# Fitting a helical minibinder to a lipid transfer protein

The binder covers a stretch of strands and adjoining loops on the phosphatidylglycerol/phosphatidylinositol transfer protein from Pisolithus, where nonpolar side chains mingle with polar groups. All structures and binding effects described here are computed, and none has been tested experimentally.

Target sequence: MYFVKTLFYLATLLGFALAQSMEILAPPAGTTLTPGNNFTVQLQMSNFPENIDVVAVVIGLQHCLGTQCDPPTEVMGSILYQGPFTPPVGQLTANYSVAVPSSFSSGTAQLGVINFFMVGAGYMPVVQYLNETVTVC

Starting binder, with three helices and 68 residues: SEEEINKEVYEQLEKIFKEGSKTGESLADILEKFKEFLEKFADKSKRAAELLEKVLELIRILRKSQNQ

The two are predicted to dock like this:
Amino acid sequence: MYFVKTLFYLATLLGFALAQSMEILAPPAGTTLTPGNNFTVQLQMSNFPENIDVVAVVIGLQHCLGTQCDPPTEVMGSILYQGPFTPPVGQLTANYSVAVPSSFSSGTAQLGVINFFMVGAGYMPVVQYLNETVTVC
Amino acid sequence: SEEEINKEVYEQLEKIFKEGSKTGESLADILEKFKEFLEKFADKSKRAAELLEKVLELIRILRKSQNQ
């Protein structure tokens, strides 16, 4: 049933494209970060059928209790960045050099992103929450 | 009209965020100022009401993070 499997795969890919507004491209999930060191967070906005105006981006690092991490819908932990979305002109990808706080506890952490943006001429407000797990040592 | 209100709300958003960024205000403080503006229009525009809901949510999250 190669054709049925192919159709399912194509439908899954289309769903991802239609649902995407911002993605974390770097660092990869599971990356090891070190207190006091800078690292790069790379964020990419997708092209949407309507105009997108990003109002603010927040990047946070939350220490997790074991495998339990509070979601960015509740708390961001240490705020590493809060400000505009700043891709180079003509691009959709912005890079942020941020630091792990020197006092940050070792162990599992959540890298969280809040993307506050508006859609179209009607200024429809949307808040997108992203996260991934990293390790601090 | 609701369309005119939405445009004015957006223009005020840009103004408040631009000025707050220049003065080094926290995002939570900037959002508090915008919240006060939005409260005037929340019963007159569905978009203003939706925006106020999102702003309140963000203020809560940011204040909790700053208070740790």
């Amino acid at each position: 049933m190669y054709f049925v499997k192919t159709l399912f795969y194509l439908a899954t890919l289309l769903g991802f494209a239609l649902a995407q507004s911002m993605e974390i491209l770097a660092p990869p999930a599971g990356t090891t970060l070190t207190p006091g060191n800078n690292f790069t967070v790379q964020l990419q906005m997708s092209n949407f059928p309507e105009n997108i105006d990003v109002v603010a981006v927040v990047i946070g690092l939350q220490h997790c209790l074991g495998t339990q991490c509070d979601p960015p819908t509740e708390v961001m932990g240490s705020i590493l960045y809060q400000g505009p979305f700043t891709p180079p002109v003509g691009q959709l990808t912005a890079n942020y050099s941020v630091a792990v706080p020197s006092s940050f506890s070792s162990g599992t952490a959540q890298l969280g992103v809040i993307n506050f943006f508006m859609v179209g001429a009607g200024y429809m407000p949307v808040v997108q929450y992203l996260n991934e797990t990293v390790t601090v040592c | 009209s609701e369309e005119e209100i939405n445009k004015e709300v957006y223009e005020q958003l840009e103004k408040i965020f631009k000025e707050g960024s220049k003065t080094g205000e926290s995002l939570a403080d900037i959002l508090e100022k915008f919240k006060e503006f939005l409260e005037k229009f929340a019963d007159k525009s569905k978009r203003a009401a939706e925006l106020l809901e999102k702003v309140l949510e963000l203020i809560r999250i940011l204040r909790k993070s700053q208070n740790q």

Each variant is compared with the parent sequence, the best design so far. Changed residues belong to the binder, and the partners they contact belong to the target.

## The strands and their edges

Problem: In helix 1, Leu13 rests on target Val55 and Met118, and Phe17 on Val55. What does Leu13Tyr + Phe17Tyr do?

Solution: The pair is computed to be unfavorable. Tyr13 hydrogen-bonds to the Val55 backbone but leaves Met118, while Tyr17 only grazes Gly83 and Pro84. The new bond may not repay the lost nonpolar packing.

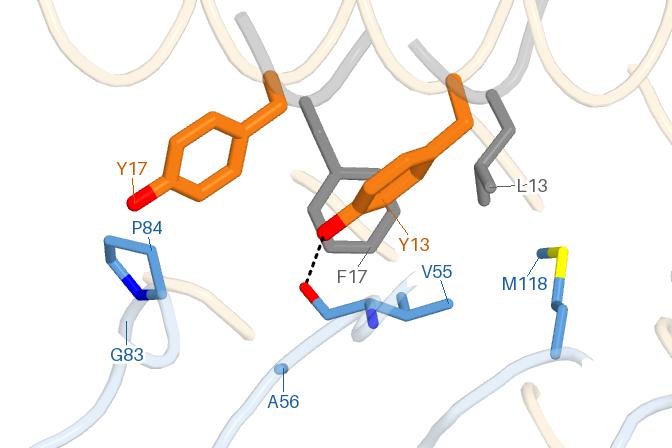
Leu13Tyr + Phe17Tyr near target Val55 and Met118, with old side chains gray, new ones orange and target residues blue. Dashes in these pictures mark polar contacts in a single prediction; the text goes by what most predictions agree on, which may be fewer bonds.

Problem: In helix 3, Arg47 bonds to the target's Gly122 backbone and touches Met124, while Glu57 bonds to Tyr129. How does Arg47Gln + Glu57Tyr fare?

Solution: It is predicted to diminish binding sharply. Gln47 keeps the old contacts and adds Pro125. Tyr57 packs against Tyr129 but bonds to the Thr73 backbone instead, so Tyr129 may prefer a carboxylate partner.

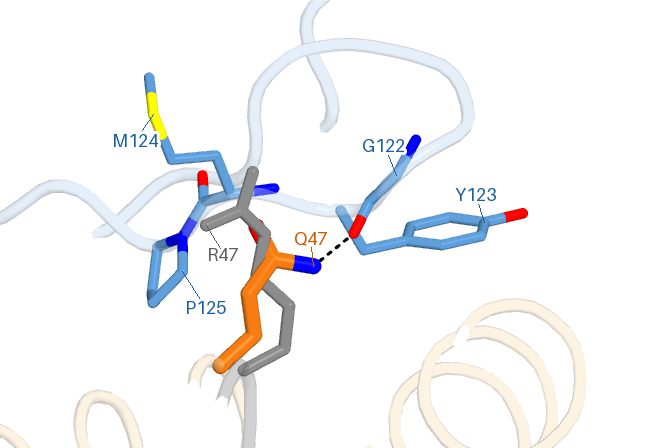
Arg47Gln beside target Gly122, Met124 and Pro125.

Problem: Tyr10 bonds to target Asp53 and touches Met118 and Tyr123. Leu27, in helix 2, meets Ala56 and Gln82. What follows from Tyr10Ile + Leu27Trp?

Solution: The variant is far inferior by the score. Ile10 loses Asp53, and Trp27 keeps its neighbors but loses a backbone hydrogen bond to Gln82. Tryptophan may be too bulky here.

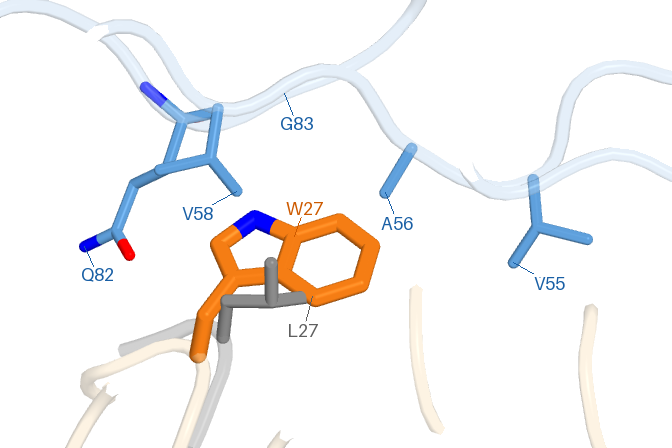
Leu27Trp beside target Ala56 and Gln82.

## The Thr73 to Met76 loop and its surroundings

Problem: Asn6 skims target Gly122 and Tyr123, while Ile61 lies against Thr73, Glu74, Val75 and Tyr129. What happens with Asn6Ile + Ile61Asp?

Solution: This is computed to be highly unfavorable, and the binder cannot be placed reliably. Burying a carboxylate near target Glu74 is a plausible cause.

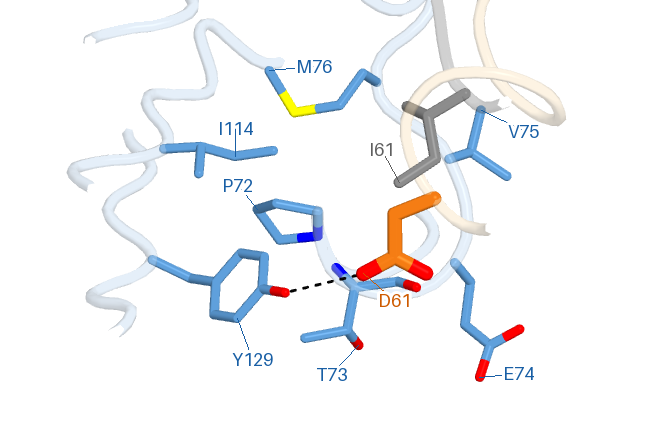
Ile61Asp with target Thr73, Glu74, Val75 and Tyr129.

Problem: From those same contacts, what does Asn6Glu + Ile61Pro produce?

Solution: Predicted binding falls steeply. Glu6 finds no lasting partner, and Pro61 stays on the loop, gaining a backbone bond with target Met76 but losing Tyr129. Proline probably also strains helix 3.

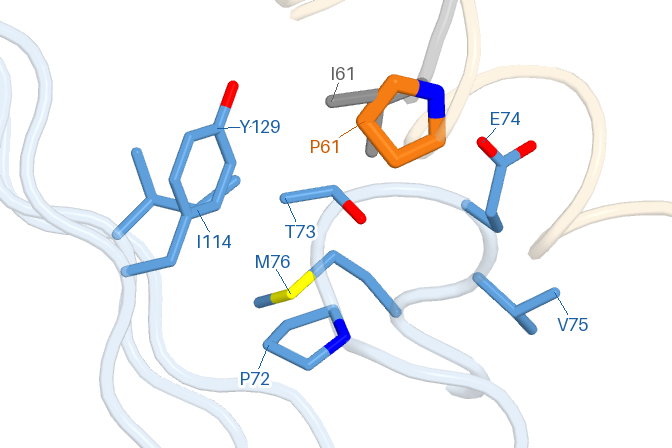
Ile61Pro near target Val75, Met76 and Tyr129.

Problem: Leu27 touches target Ala56 and Gln82, and Leu62 touches Val58. How does Leu27Ile + Leu62Phe compare?

Solution: The score is essentially unchanged, and the parent sequence stays. Phe62 additionally reaches Met76, Ile79 and Ile114, while Ile27 trades its partners for Val58. Gains and losses may cancel.

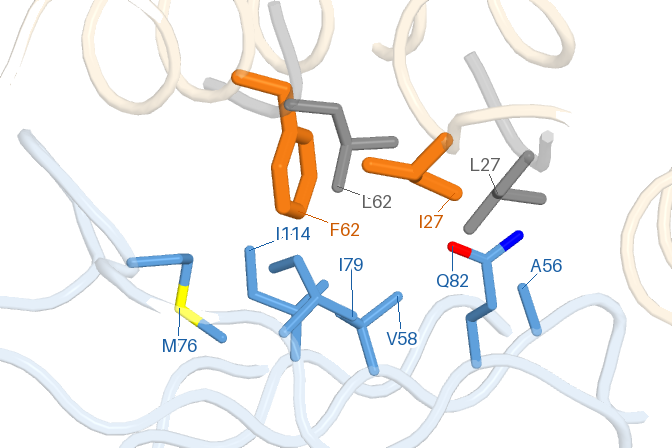
Leu27Ile + Leu62Phe around target Val58, Gln82 and Ile114.

Problem: Leu58 sits on target Ile114, Phe116 and Val127, and Leu27 on Ala56 and Gln82. What about Leu27Gln + Leu58Met?

Solution: The result is much inferior by the score, with no dependable binding geometry. Polar glutamine and flexible methionine may each loosen the packing that the leucines supply.

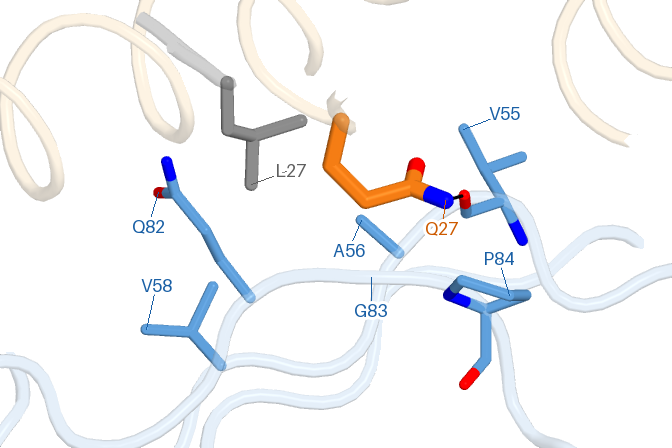
Leu27Gln with target Ala56, Val58 and Gln82.

Problem: Ile61 spans the loop and target Tyr129. Ser65 bonds to the Met76 backbone and touches Ile79. What comes of Ile61Leu + Ser65Asp?

Solution: The changes are computed to be strongly unfavorable. Leu61 loses Thr73 and Val75, suggesting that shape matters as well as hydrophobicity. Asp65 bonds to the Met76 and Gly77 backbone, but its charge may be costly to bury.

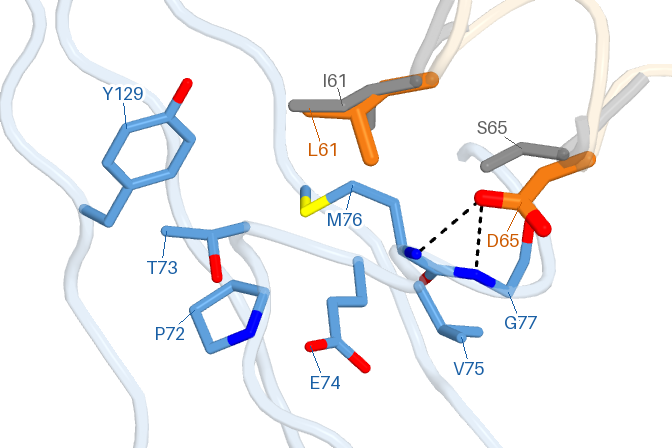
Ile61Leu + Ser65Asp along target Glu74, Met76 and Gly77.

## Along helix 3 and beside Gln82

Problem: Leu51 contacts target Phe116, Met118 and Pro125, while Gln66 brushes Ile79. What is the effect of Leu51Ile + Gln66Leu?

Solution: The pair is predicted to boost binding and enters the parent sequence. Ile51 keeps Met118 and Pro125, binder Val55 takes up Phe116, and Leu66 still only brushes Ile79. Repacking may help, though neither change is isolated. Binder Tyr10 loses its bond to Asp53, which therefore appears dispensable.

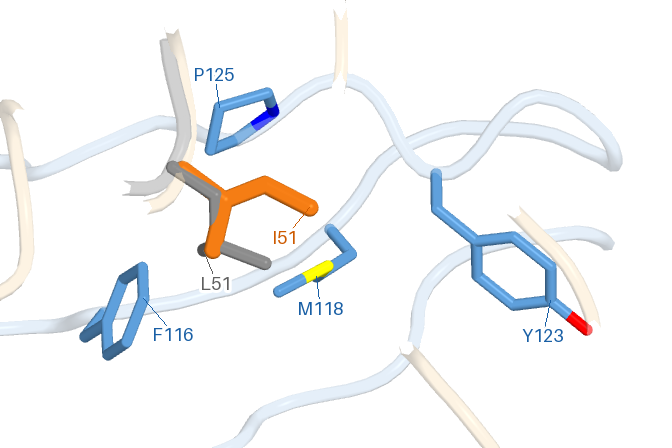
Leu51Ile beside target Phe116, Met118 and Pro125.

Problem: Lys64 leans on target Val75, and Ser65 bonds to the Met76 backbone. How does Lys64Arg + Ser65Asp perform?

Solution: It is far inferior by the score, although Arg64 forms a salt bridge with Glu74 and Asp65 again bonds to the loop backbone. Exposed salt bridges often add little, and aspartate's burial cost may recur.

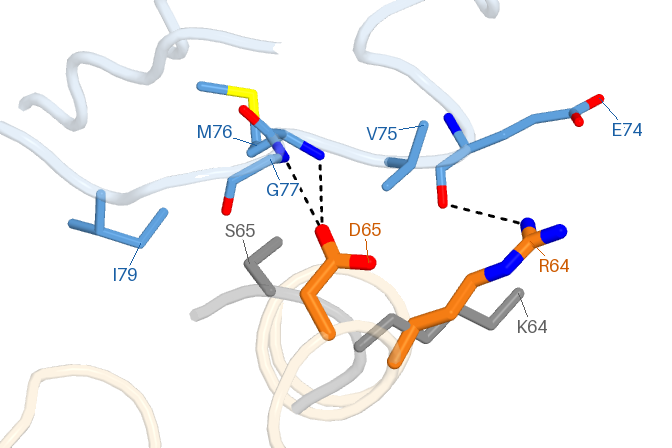
Lys64Arg + Ser65Asp near target Glu74, Val75 and Met76.

Problem: Phe17 covers target Val55, and Ile61 meets the loop and Tyr129. What does Phe17Glu + Ile61His bring?

Solution: A large loss of binding is predicted. Glu17 has no stable contact. His61 bonds to Tyr129 and the Thr73 backbone but leaves Val75, and binder Ser65 releases Met76. Both positions seem better served by nonpolar side chains.

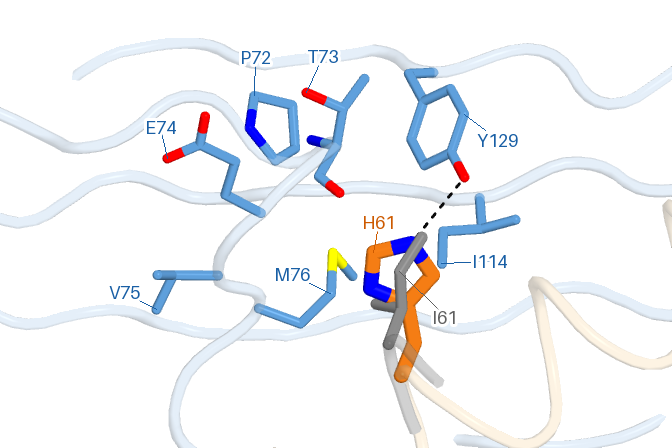
Ile61His among target Thr73, Val75 and Tyr129.

Problem: Leu27 lies on target Ala56 and Gln82, and Leu31 scarcely reaches Phe116. How does Leu27Gln + Leu31Met turn out?

Solution: It is computed to be very unfavorable. Gln27 retains Gln82 but exchanges Ala56 for Val58, and Met31 makes no persistent contact. An amide may suit this largely nonpolar spot poorly.

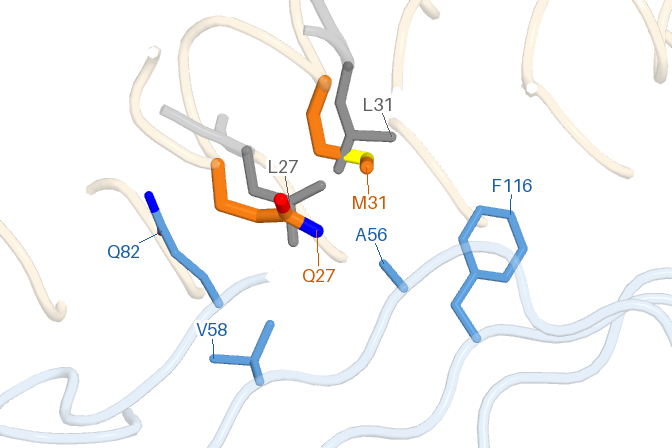
Leu27Gln + Leu31Met with target Ala56, Gln82 and Phe116.

Problem: Glu50 touches target Pro125, and Ser65 touches Met76 and Ile79. What results from Glu50Gln + Ser65His?

Solution: The variant is inferior by the score. Gln50 keeps Pro125, but His65 loses steady contact, including the Met76 backbone bond. The ring may not fit where serine does.

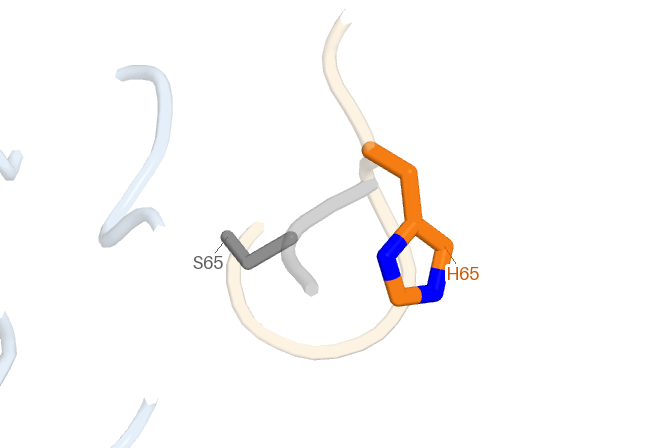
Ser65His, with the old binder overlaid on the new pose and no target residue near enough to draw.

Problem: Phe17 rests on target Val55, and Ile61 on Thr73, Glu74, Val75 and Tyr129. What does Phe17His + Ile61Val do?

Solution: It is predicted to diminish binding. His17 replaces packing with a bond to the Val55 backbone, and Val61 loses Thr73 and Tyr129. Valine seems too short to span the site.

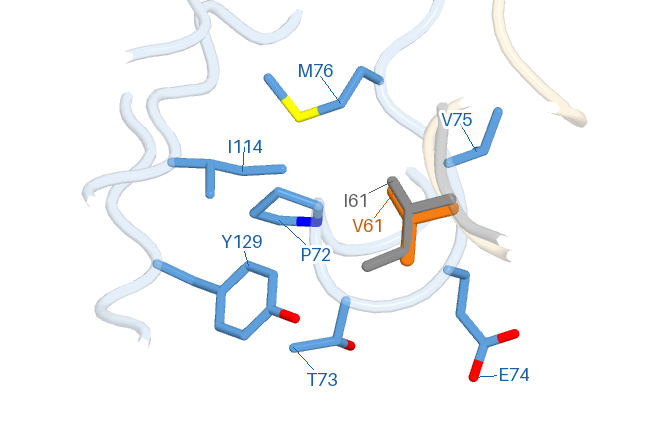
Ile61Val near target Thr73, Val75 and Tyr129.

Problem: Leu58 contacts target Ile114, Phe116 and Val127, a turn away from Ile61 on the loop. How does Leu58Ile + Ile61Val fare?

Solution: The combination is computed to be unfavorable. Ile58 loses Ile114, and Val61 again misses Thr73 and Tyr129, possibly leaving a gap.

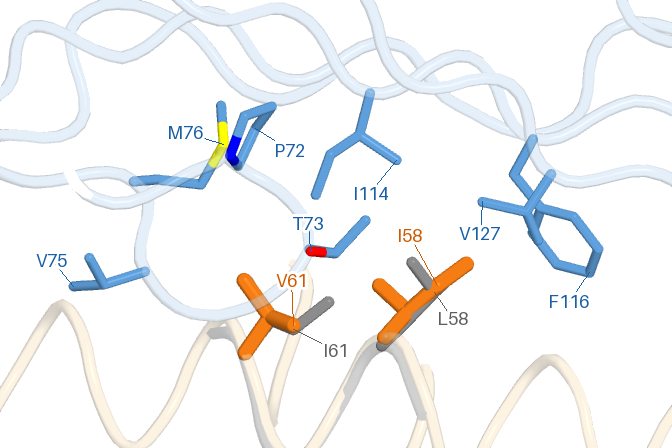
Leu58Ile + Ile61Val with target Thr73, Ile114 and Phe116.

Problem: Ala28 grazes target Gln82, and Leu58 has those same partners. What about Ala28Val + Leu58Ile?

Solution: This variant is superior by the score and becomes the parent sequence. Val28 remains marginal, Ile58 keeps all of leucine's partners, and binder Ile61 gains Ile114. The neighboring isoleucines may pack well together, which would implicate Val61 in the previous result, though Val28 could also contribute.

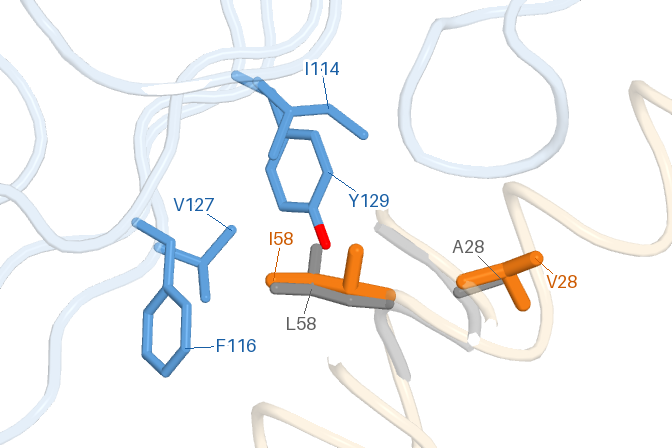
Ala28Val + Leu58Ile with target Ile114, Phe116 and Val127.

## The rim around Tyr123, Pro84 and Met76

Problem: Tyr10 lies against target Asp53, Met118 and Tyr123, while Ser21 has no regular partner. What follows from Tyr10Lys + Ser21Phe?

Solution: The pair is computed to be favorable and is carried forward. Lys10 touches only Tyr123, while Phe21 covers Ala56, Gly83 and Pro84, taking over the latter two from binder Phe17. The ring's coverage may help, as may positive charge in the region of Asp53, but their effects cannot be separated.

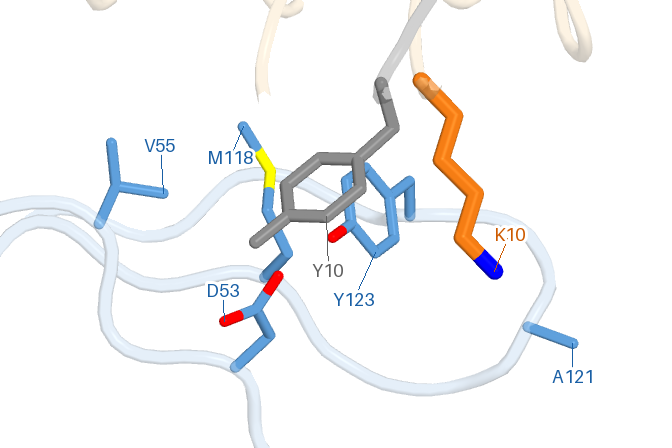
Tyr10Lys near target Asp53, Met118 and Tyr123.

Problem: Leu13 now touches target Val55 and Tyr123. Arg47 bonds to the Gly122 and Tyr123 backbone and meets Met124. What does Leu13Tyr + Arg47Lys yield?

Solution: Binding is predicted to diminish. Tyr13 gains a bond to Asp53, but Lys47 loses Met124 and the Tyr123 bond. Lysine may be unable to match arginine's broad hydrogen-bonding group.

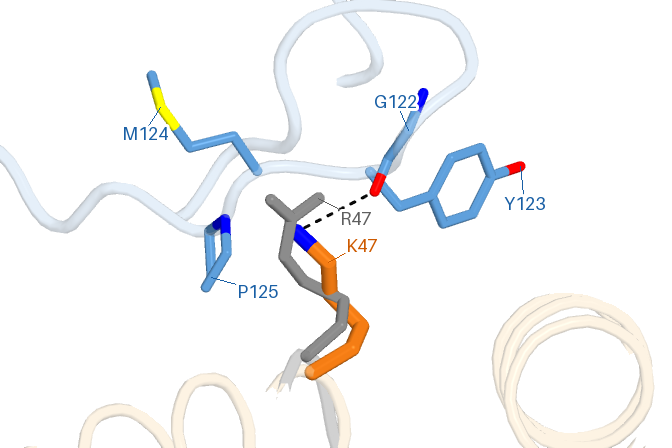
Arg47Lys beside target Gly122, Tyr123 and Met124.

Problem: Arg60 skims target Thr73 and Glu74, and Ser65 bonds to the Met76 backbone. How does Arg60His + Ser65Val compare?

Solution: It is markedly inferior by the score, and the binder shifts position. His60 has no steady contact, while Val65 touches Thr73, Glu74 and Met76 without a hydrogen bond. Losing serine's hydroxyl may unsettle this end.

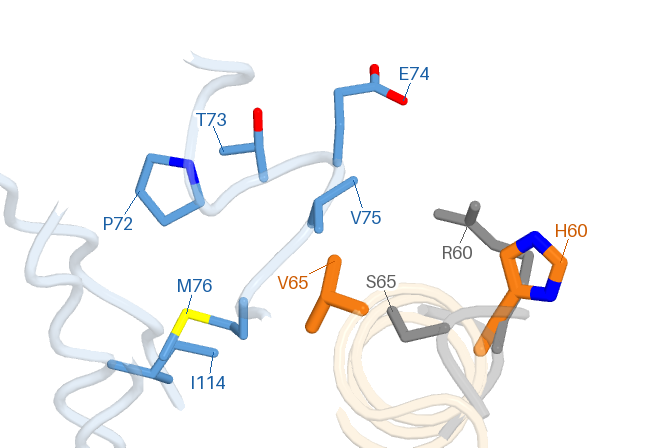
Arg60His + Ser65Val near target Thr73, Glu74 and Met76, with the old binder overlaid on the new pose.

## The whole interface

The best design combines Tyr10Lys + Ser21Phe + Ala28Val + Leu51Ile + Leu58Ile + Gln66Leu. It is far superior to the start by the score, and its interface is modeled with confidence.

Final sequence: SEEEINKEVKEQLEKIFKEGFKTGESLVDILEKFKEFLEKFADKSKRAAEILEKVLEIIRILRKSLNQ

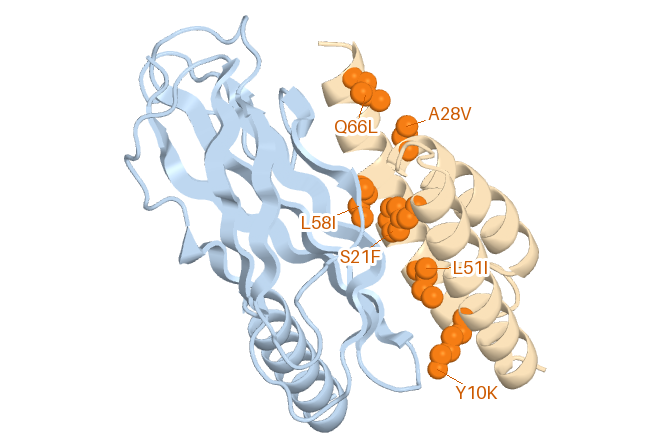
The final complex, with the target pale blue, the binder pale orange and changed side chains as orange spheres.

The predictions favor a branched, nonpolar face on helix 3: binder Ile51, Val55 and Ile58 over target Met118, Pro125, Phe116, Ile114 and Val127, with Ile61 spanning the Thr73 to Met76 loop and Tyr129. Nearby, they favor binder Leu13, Phe17, Phe21 and Leu27 covering target Val55, Ala56 and Gln82 to Pro84.

At the edges, the preferred polar residues are binder Arg47 for the target's Gly122 and Tyr123 backbone, Glu57 for Tyr129, and small, neutral Ser65 for the Met76 backbone.

Since changes come in pairs, individual preferences remain inferences. The models argue against polar replacements at binder positions 17 and 27, tyrosine at 13, larger or charged residues at 65, and every tested substitute for Ile61. Above all, they discourage trading well-fitted nonpolar packing for an extra hydrogen bond or salt bridge.